Substitutions in a minibinder against a Sedimentibacter protein

The target was a carboxypeptidase-like regulatory domain-containing protein from Sedimentibacter.

Target sequence: MYNWNFPYLKYNYVNTCNALPETDSIIQPGFLDVIVFNEHMVPMENAVVTILILDRFTGEAPIQFGLTDAEGKSPHFSVPTTYVISNLTGQNINFTTYNVRVEYVGYYSAQTNNVRFYPGITTILTYPMNPIPIKIPGVNLEQIVNLPKPKFD

Starting binder: GRFYKIYLRKNPEGNENAYDYTIEIYLEEDGEEILLATFEGEVDLTPSQLEALKALAEARSDMRLIILN

Predicted complex (target, then binder):
Amino acid sequence: MYNWNFPYLKYNYVNTCNALPETDSIIQPGFLDVIVFNEHMVPMENAVVTILILDRFTGEAPIQFGLTDAEGKSPHFSVPTTYVISNLTGQNINFTTYNVRVEYVGYYSAQTNNVRFYPGITTILTYPMNPIPIKIPGVNLEQIVNLPKPKFD
Amino acid sequence: GRFYKIYLRKNPEGNENAYDYTIEIYLEEDGEEILLATFEGEVDLTPSQLEALKALAEARSDMRLIILN
């Protein structure tokens, strides 16, 4: 069941499947499971997991979210992925990138950028969360992991 | 300024066994809303999860959560 609708992002400035159908593109779901636990290795219920795309005009934009259960597990997300077969080279581009963010009040945000999603494959991300010290206002409240971006030289 | 509005709509069909929400996500900038994404009929939120989402929205300056009947 695929409930994706990104009407403002239809110009596909980010690798989204609903915005720019290409002649040889195939849109198939990729999947995400997230596991969240605290500094004591205890599962974190009610952490907010957000899936984001990078849009050239709007910047980083949320497209989906869900919350973790009592075992620290997110819903089983599905996202559109693009499978492109080049008619000139026969080479395939079979992934789409999204950013994933996990938030819980009182903890640093944890974000992984440029996560590659492949058709039919479940990606699993695990987030050990770190509490913000209460007495240090104004400290950087994000912990970001940047995965390598696809190159387009 | 600029922020994201997240509308949660409880589905009117009376799903008495779960809280089902339709999610619409807008970018709001200078009084104008631009629909970024919709996610219909697929979000089950427990009352505890809804309160956690509300708490996050109150802690962030760039997000507004709007709950519709």
């Amino acid at each position: 069941m695929y409930n994706w609708n990104f009407p403002y992002l239809k110009y596909n400035y980010v690798n989204t499947c609903n915005a720019l159908p290409e002649t040889d593109s195939i849109i198939q779901p990729g999947f995400l499971d997230v596991i969240v636990f605290n500094e004591h290795m205890v599962p974190m219920e009610n952490a907010v997991v957000t899936i984001l795309i990078l849009d050239r005009f709007t910047g980083e934009a949320p497209i989906q979210f869900g919350l973790t259960d009592a075992e620290g597990k997110s819903p089983h997300f599905s996202v559109p992925t693009t499978y492109v077969i080049s008619n000139l080279t026969g080479q395939n581009i079979n992934f789409t990138t999204y950013n994933v963010r996990v938030e819980y009040v009182g903890y640093y945000s944890a974000q992984t950028n440029n996560v590659r999603f492949y058709p039919g494959i479940t990606t699993i991300l695990t987030y050990p969360m770190n509490p913000i010290p209460i007495k240090i206002p104004g400290v950087n409240l994000e912990q970001i992991v940047n995965l390598p971006k696809p190159k387009f030289d | 300024g600029r922020f994201y509005k997240i509308y949660l709509r409880k589905n009117p069909e009376g799903n008495e066994n779960a809280y089902d929400y339709t999610i619409e996500i807008y970018l709001e900038e200078d009084g104008e809303e631009i629909l970024l994404a919709t996610f219909e009929g697929e979000v089950d939120l427990t009352p505890s999860q809804l309160e956690a989402l509300k708490a996050l929205a109150e802690a962030r300056s760039d997000m507004r959560l709007i709950i519709l009947n």

Every structure and binding outcome here was computed, not measured.

1. The Glu42Trp/Ala55Ser/Leu56Phe variant reduced predicted binding relative to the starting design, which remained the current lead. The binder's helix had rested Leu56 against target Val48 and Glu103, while binder Glu42 and Ala55 only grazed target Met1 and Val105, respectively. The variant could not be placed reliably, so its contacts were unknown, but a rigid phenylalanine ring may have fitted less well than leucine.

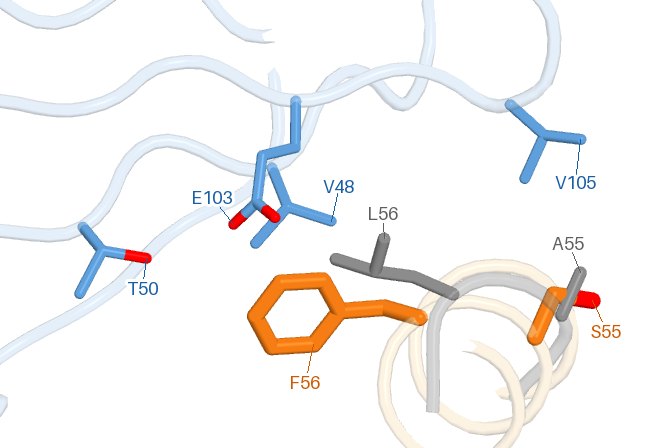
Leu56Phe and Ala55Ser near target Val48, Thr50, Glu103 and Val105, with old side chains gray, new ones orange and target residues blue. Each close-up shows one of several predicted models, with close polar atoms joined by dashes; the description keeps to bonds found in a majority of the models.

2. The binder bearing Leu8His/Glu42Tyr/Ala55Tyr underperformed the current lead in the predictions. All three positions had been marginal to the interface, with Leu8, on the binder's first strand, just brushing target Phe65. No dependable binding arrangement emerged, and such light contacts did not explain the loss.

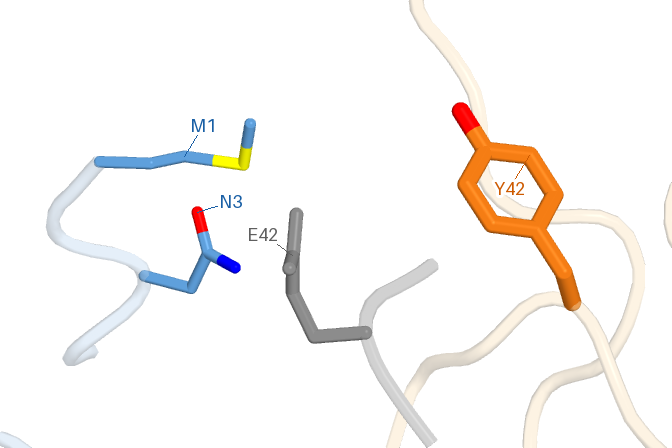
Glu42Tyr, overlaid on the earlier pose, near target Met1 and Asn3.

3. The Glu42Gln/Ser48Ile/Arg60Thr variant was predicted to bind less strongly. In the current lead, Ser48 on the helix hydrogen-bonded to target Asn46, and the binder's loop residue Arg60 formed a salt bridge with target Glu103. Isoleucine lacks a hydroxyl and threonine a charge, so both interactions were plausibly lost, though the variant's placement was uncertain.

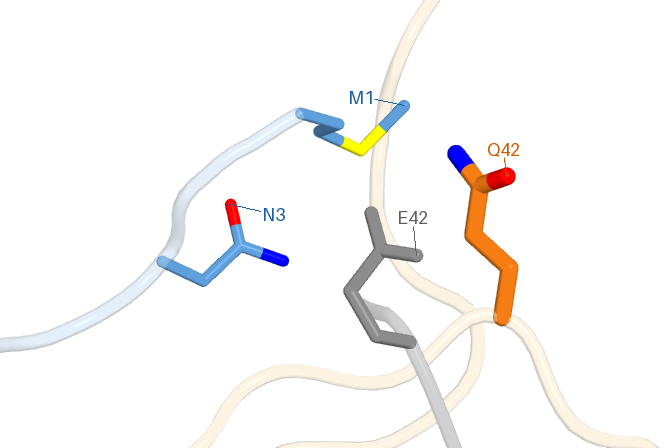
Glu42Gln, overlaid on the earlier pose, beside target Met1 and Asn3.

4. As a result of Arg2Lys/Thr38Val/Arg60Asn, predicted affinity toward the target fell. Binder Arg2 had hydrogen-bonded to the backbone of target Thr58, and Thr38, on the binder's third strand, to target Asn5. Valine keeps threonine's shape without its hydroxyl, and asparagine cannot form a salt bridge. With no trustworthy complex, these possible costs could not be separated.

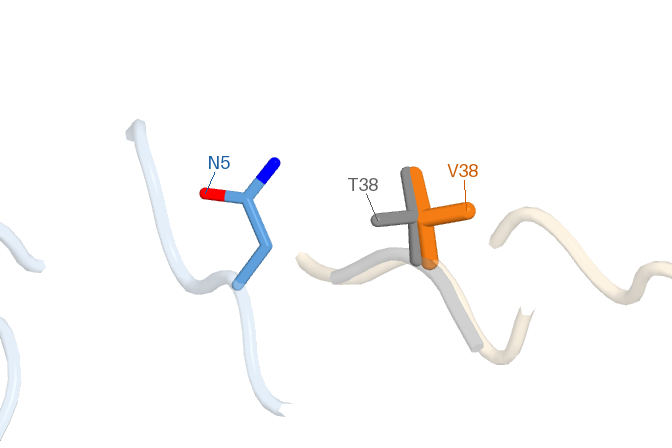
Thr38Val, overlaid on the earlier pose, beside target Asn5.

5. Within the binder, the Leu8Ile/Glu40Gln/Leu53Glu change decreased computed affinity. Leu53 on the helix had lain against target Val48 and Phe65, whereas binder Glu40 had bonded to target Asn3 through its backbone, which glutamine shares. The variant found no clear position, and a charge facing that hydrophobic patch seemed the likeliest cause.

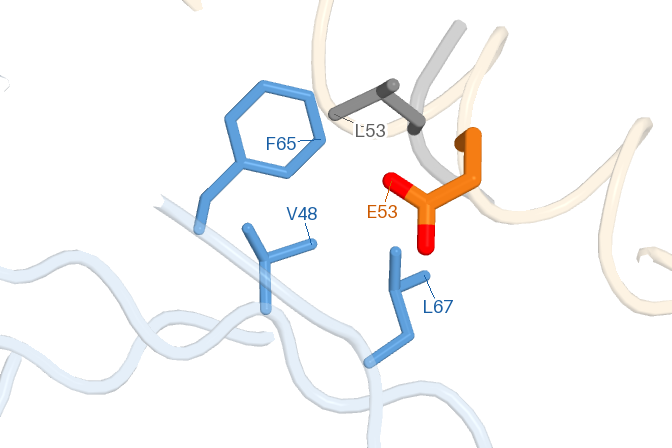
Leu53Glu, overlaid on the earlier pose, with target Val48, Phe65 and Leu67.

6. By the model's reckoning, Thr38Ser/Glu42Val/Arg60Asn was a weaker binder than the current lead. Serine retained a hydroxyl like the one binder Thr38 had offered target Asn5, but position 60 again lost the charge that paired with target Glu103. That loss was only a suspect, since the new interface was unresolved.

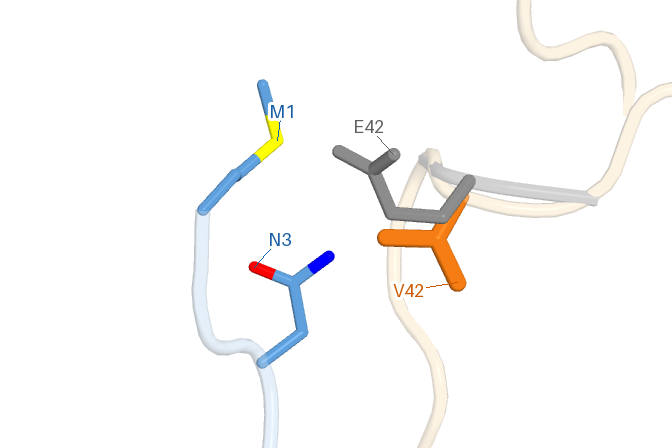
Glu42Val, overlaid on the earlier pose, near target Met1 and Asn3.

7. What Ile34Glu/Leu36Phe/Leu53Asp did to predicted binding was reduce it. Binder Ile34 and Leu36, on the third strand, had both leaned on target Tyr8. The variant had no settled orientation. Two hydrophobic side chains had become acidic, and aspartate at binder position 53 would presumably be costly to bury against target Val48 and Phe65.

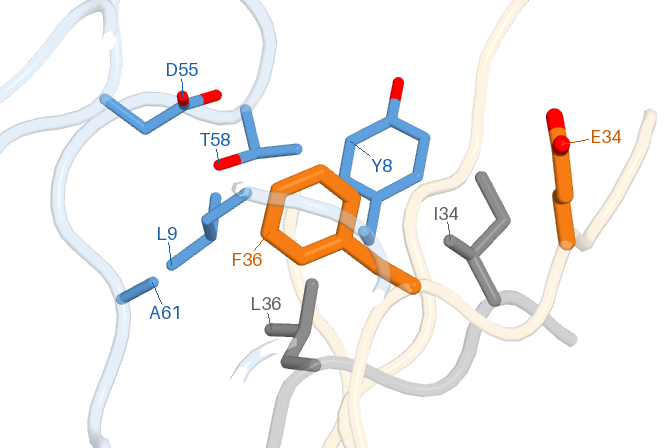
Leu36Phe and Ile34Glu, overlaid on the earlier pose, with target Tyr8, Leu9, Asp55, Thr58 and Ala61.

8. The binder bearing Arg2Lys/Glu42Val/Arg60Asn was computed to underperform the current lead, and its docking was ambiguous. Lysine kept the charge at binder position 2, but not arginine's flat, hydrogen-bonding tip. This may have weakened the hold on target Thr58, although losing the salt bridge to target Glu103 offered another explanation.

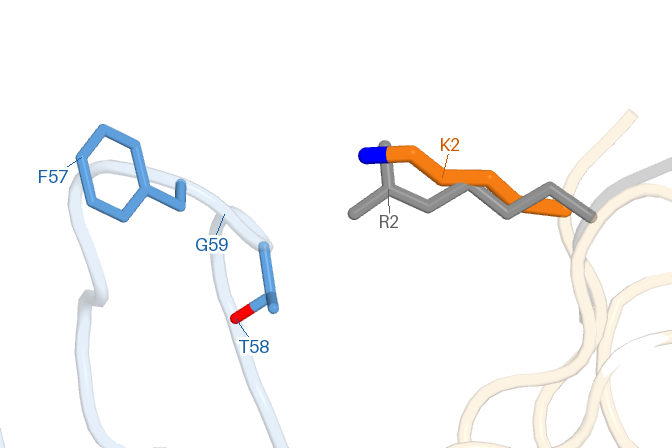
Arg2Lys, overlaid on the earlier pose, beside target Phe57, Thr58 and Gly59.

9. The Arg2Gln/Glu42Val/Ser48Asn variant was expected to bind less strongly. Binder Arg2 and Ser48 had made hydrogen bonds to target Thr58 and Asn46, respectively. Both replacements can also form such bonds, so reach and geometry may have mattered beyond polarity, but there was no reliable structure to confirm it.

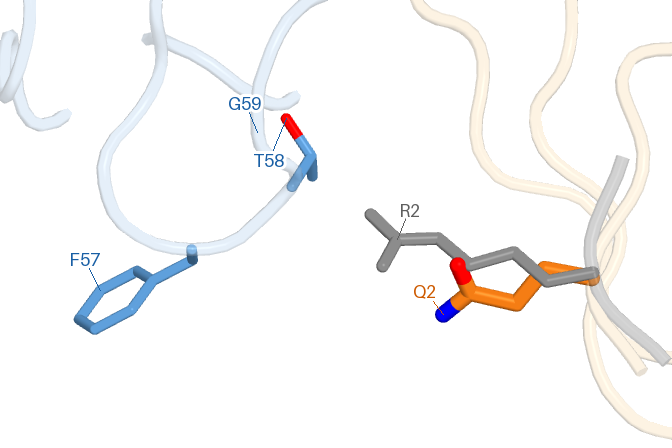
Arg2Gln, overlaid on the earlier pose, beside target Phe57, Thr58 and Gly59.

10. As a result of Arg2Gln/Ile6Lys/Leu8Val, modelled affinity declined. All three substitutions lay on the binder's first strand, where Ile6 had rested on target Phe65. The new contacts could not be established. Lysine may have brought an unpaired charge to a nonpolar surface, alongside any cost of replacing binder Arg2.

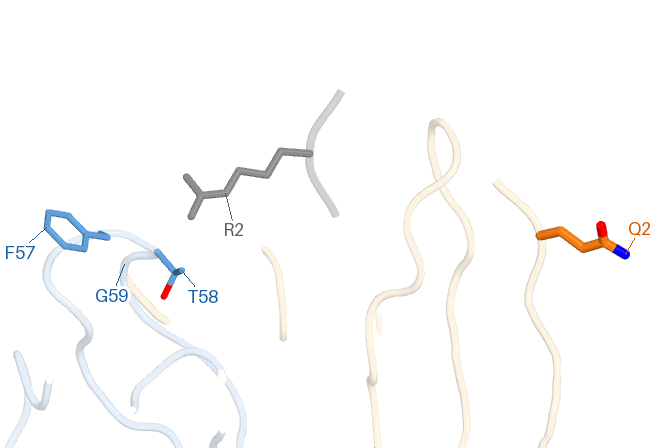
Target Phe57, Thr58 and Gly59 with this variant's Arg2Gln, overlaid on the earlier pose.

11. The Ile25Met/Glu42Trp/Gln49Val change decreased the binder's predicted affinity. Ile25, on its second strand, had sat against target Pro62 and Ile63, and Gln49, on its helix, against target Leu67. Flexible methionine and short, branched valine might each have fitted less snugly, but no convincing complex was obtained.

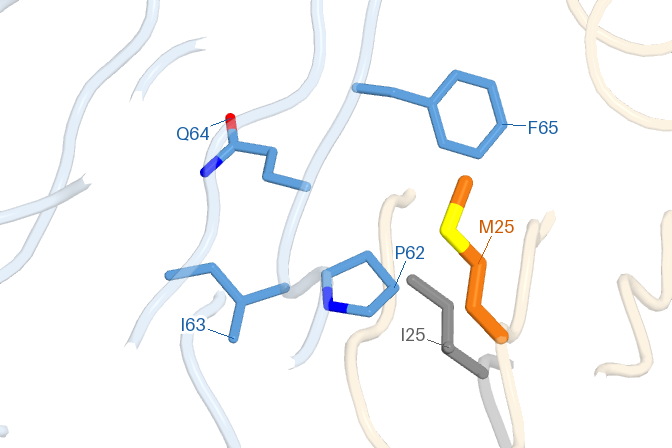
Ile25Met, overlaid on the earlier pose, with target Pro62, Ile63, Gln64 and Phe65.

12. The model rated Arg2Ile/Ser48Tyr/Gln49Thr a weaker binder than the current lead and left its position in doubt. The original residues had engaged target Thr58, Asn46 and Leu67, respectively. Isoleucine's side chain cannot hydrogen-bond, and tyrosine holds its hydroxyl much farther out than serine, so two polar contacts may have suffered.

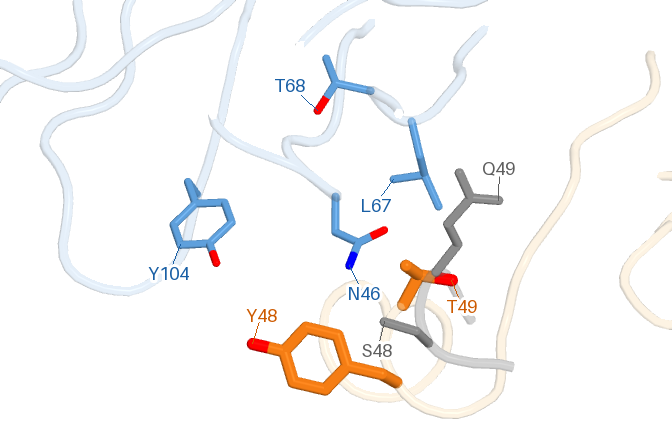
Gln49Thr and Ser48Tyr near target Asn46, Leu67, Thr68 and Tyr104.

13. The effect of Gln49His/Leu53Trp/Arg60Ser on computed binding was to reduce it. Tryptophan kept binder position 53 hydrophobic, but may have been too bulky beside target Val48 and Phe65. Serine also removed the charge facing target Glu103, and the poorly defined complex could not distinguish these explanations.

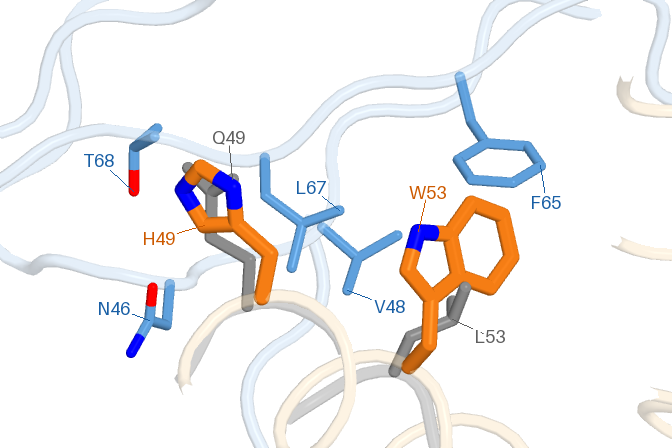
Gln49His and Leu53Trp, overlaid on the earlier pose, with target Asn46, Val48, Phe65, Leu67 and Thr68.

14. The binder bearing Leu8His/Ser48Glu/Arg60Trp underperformed in the predictions, so the starting design was still the current lead. A long acidic side chain replaced the serine that had bonded to target Asn46, and a neutral ring replaced the arginine paired with target Glu103. Either could have hurt, but how this variant would sit remained unclear.

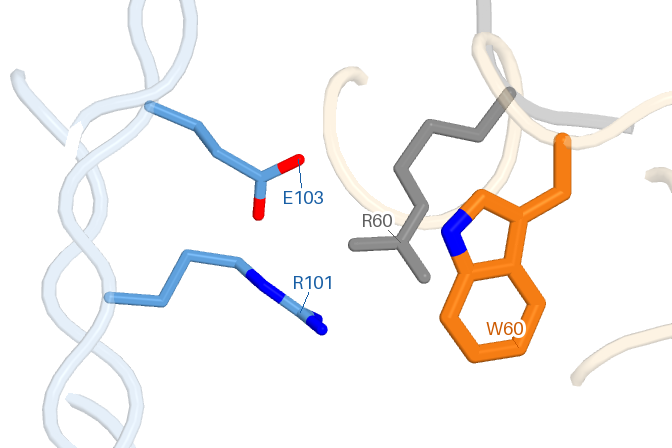
Arg60Trp, overlaid on the earlier pose, beside target Arg101 and Glu103.

15. The Tyr7Val/Phe39Tyr/Leu68Gln variant was predicted to bind far more strongly and became the current lead. On the binder's third strand, Phe39 had contacted target Asn3 and Gln64, whereas Tyr39 lay against target Asn3 and Trp4. Binder Ile23 and Ile25 now also met that tryptophan, and Ile25 reached target Phe65, although binder Thr38 lost a hydrogen bond to target Asn5. Tyrosine's hydroxyl may have repositioned the ring and allowed fuller hydrophobic packing. Binder positions 7 and 68 made no consistent target contact before or after, but could have acted through the fold, so the credit belonged to the three substitutions together.

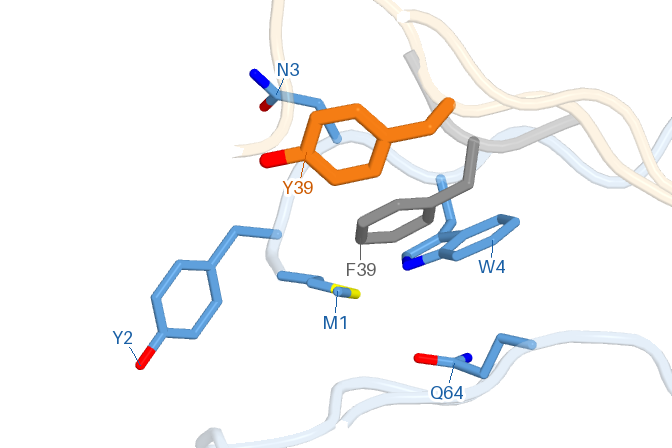
Phe39Tyr among target Met1, Tyr2, Asn3, Trp4 and Gln64.

16. As a result of Glu13Asp/Ile25Tyr/Leu35Pro, predicted affinity was gained, and these substitutions joined the current lead. Binder Ile25 had touched target Trp4, Pro62 and Phe65. Tyr25 instead lay along target Thr58, Glu60, Ala61 and Pro62 and hydrogen-bonded to the Glu60 backbone, suggesting that this stretch suited a ring with a polar tip. Binder Pro35 gave up leucine's contact with target Pro7, and the binder's loop position 13 stayed out of the interface. The whole binder shifted as well. Its Tyr21 reached target Phe65, its Ile23 moved from target Trp4 and Phe65 to Pro62 and Ile63, and its Leu27 left target Thr58. The gain could not be assigned to any single substitution.

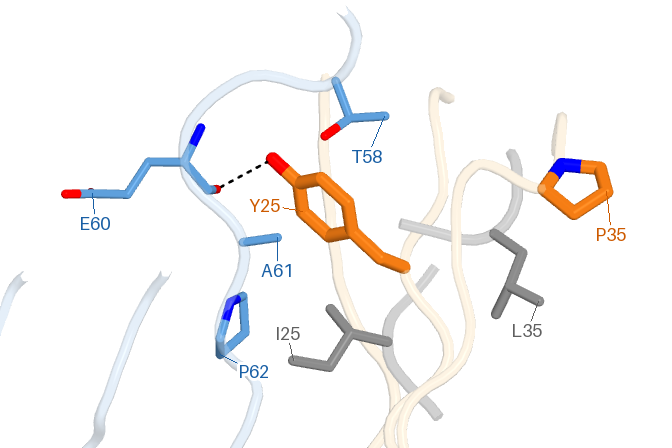
Ile25Tyr and Leu35Pro with target Thr58, Glu60, Ala61 and Pro62, the old binder overlaid on the new pose.

17. Within the binder, the Ile23Val/Tyr39Phe/Ser48His change greatly decreased predicted affinity and was not kept. The shorter Val23 held on to target Pro62 but lost Ile63, and binder His48 only skimmed target Asn46, where serine had made a hydrogen bond. In the current lead's shifted pose, Tyr39 rested on target Ile53, Ala61 and Ile63. Phenylalanine kept both isoleucines, lost Ala61 and added target Asn5, Phe6 and Pro7. Those additions apparently did not offset the losses, though no single cause was isolated.

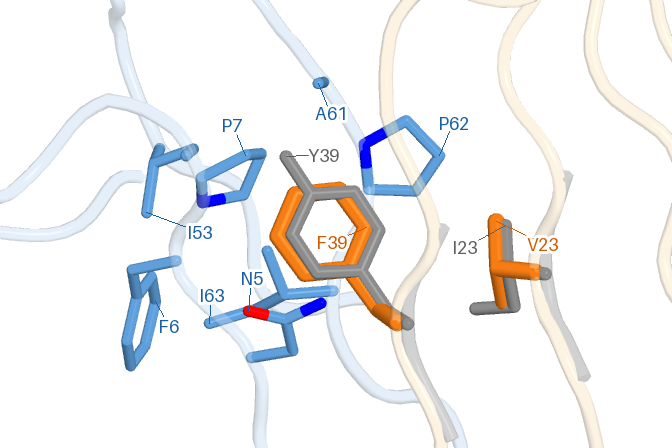
Tyr39Phe and Ile23Val with target Asn5, Phe6, Pro7, Ile53, Ala61, Pro62 and Ile63.

18. By the model's reckoning, Ala37Leu/Tyr39Trp/Leu53Met was a weaker binder than the current lead, which was retained. Binder Leu37 reached target Asp55 and Thr58, where alanine had made no lasting contact, and binder Met53 added target Leu67 to Val48 and Phe65. Binder Trp39, however, kept only target Ile63, losing Ile53 and Ala61. The larger ring may have fitted poorly, and touching more of the target elsewhere did not ensure a better design.

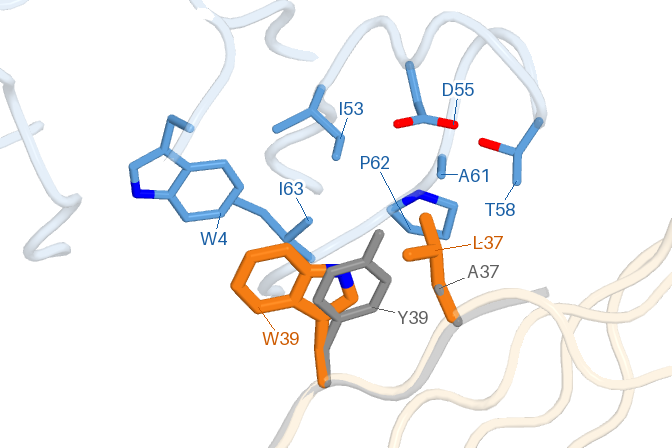
Tyr39Trp and Ala37Leu with target Trp4, Ile53, Asp55, Thr58, Ala61, Pro62 and Ile63.

The best design overall was variant 16, which carried Tyr7Val/Glu13Asp/Ile25Tyr/Leu35Pro/Phe39Tyr/Leu68Gln. It was predicted to bind far better than the start, through a confidently modelled interface.

Final binder: GRFYKIVLRKNPDGNENAYDYTIEYYLEEDGEEIPLATYEGEVDLTPSQLEALKALAEARSDMRLIIQN

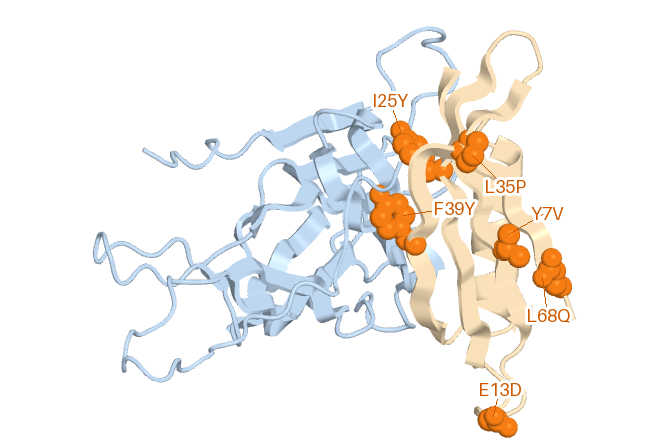
The final complex, with the target pale blue, the binder pale orange and side chains that differ from the start as orange spheres.

The predictions favored hydrophobic cover for the target's strands. Binder Ile6, Tyr21, Val43 and Leu53 gathered on target Phe65, binder Leu53 and Leu56 on target Val48, and binder Tyr4 and Ile23 on target Pro62. The favored combination had tyrosine at binder position 25, bonding to the backbone of target Glu60, and at position 39, against target Ile53, Ala61 and Ile63.

Around this core, they favored specific polar partners: binder Arg2 for the backbone of target Thr58, a small Ser48 for target Asn46, binder Gln49 for the backbone of target Leu67 and Thr68, and binder Arg60 for target Glu103, despite the target's like-charged Arg101 nearby.

They disfavored variants that put charge at binder positions 6 or 53, put tryptophan at 39 or 53, shortened Ile23 or replaced those polar partners. Because substitutions always came in threes, each preference remained an inference from combinations.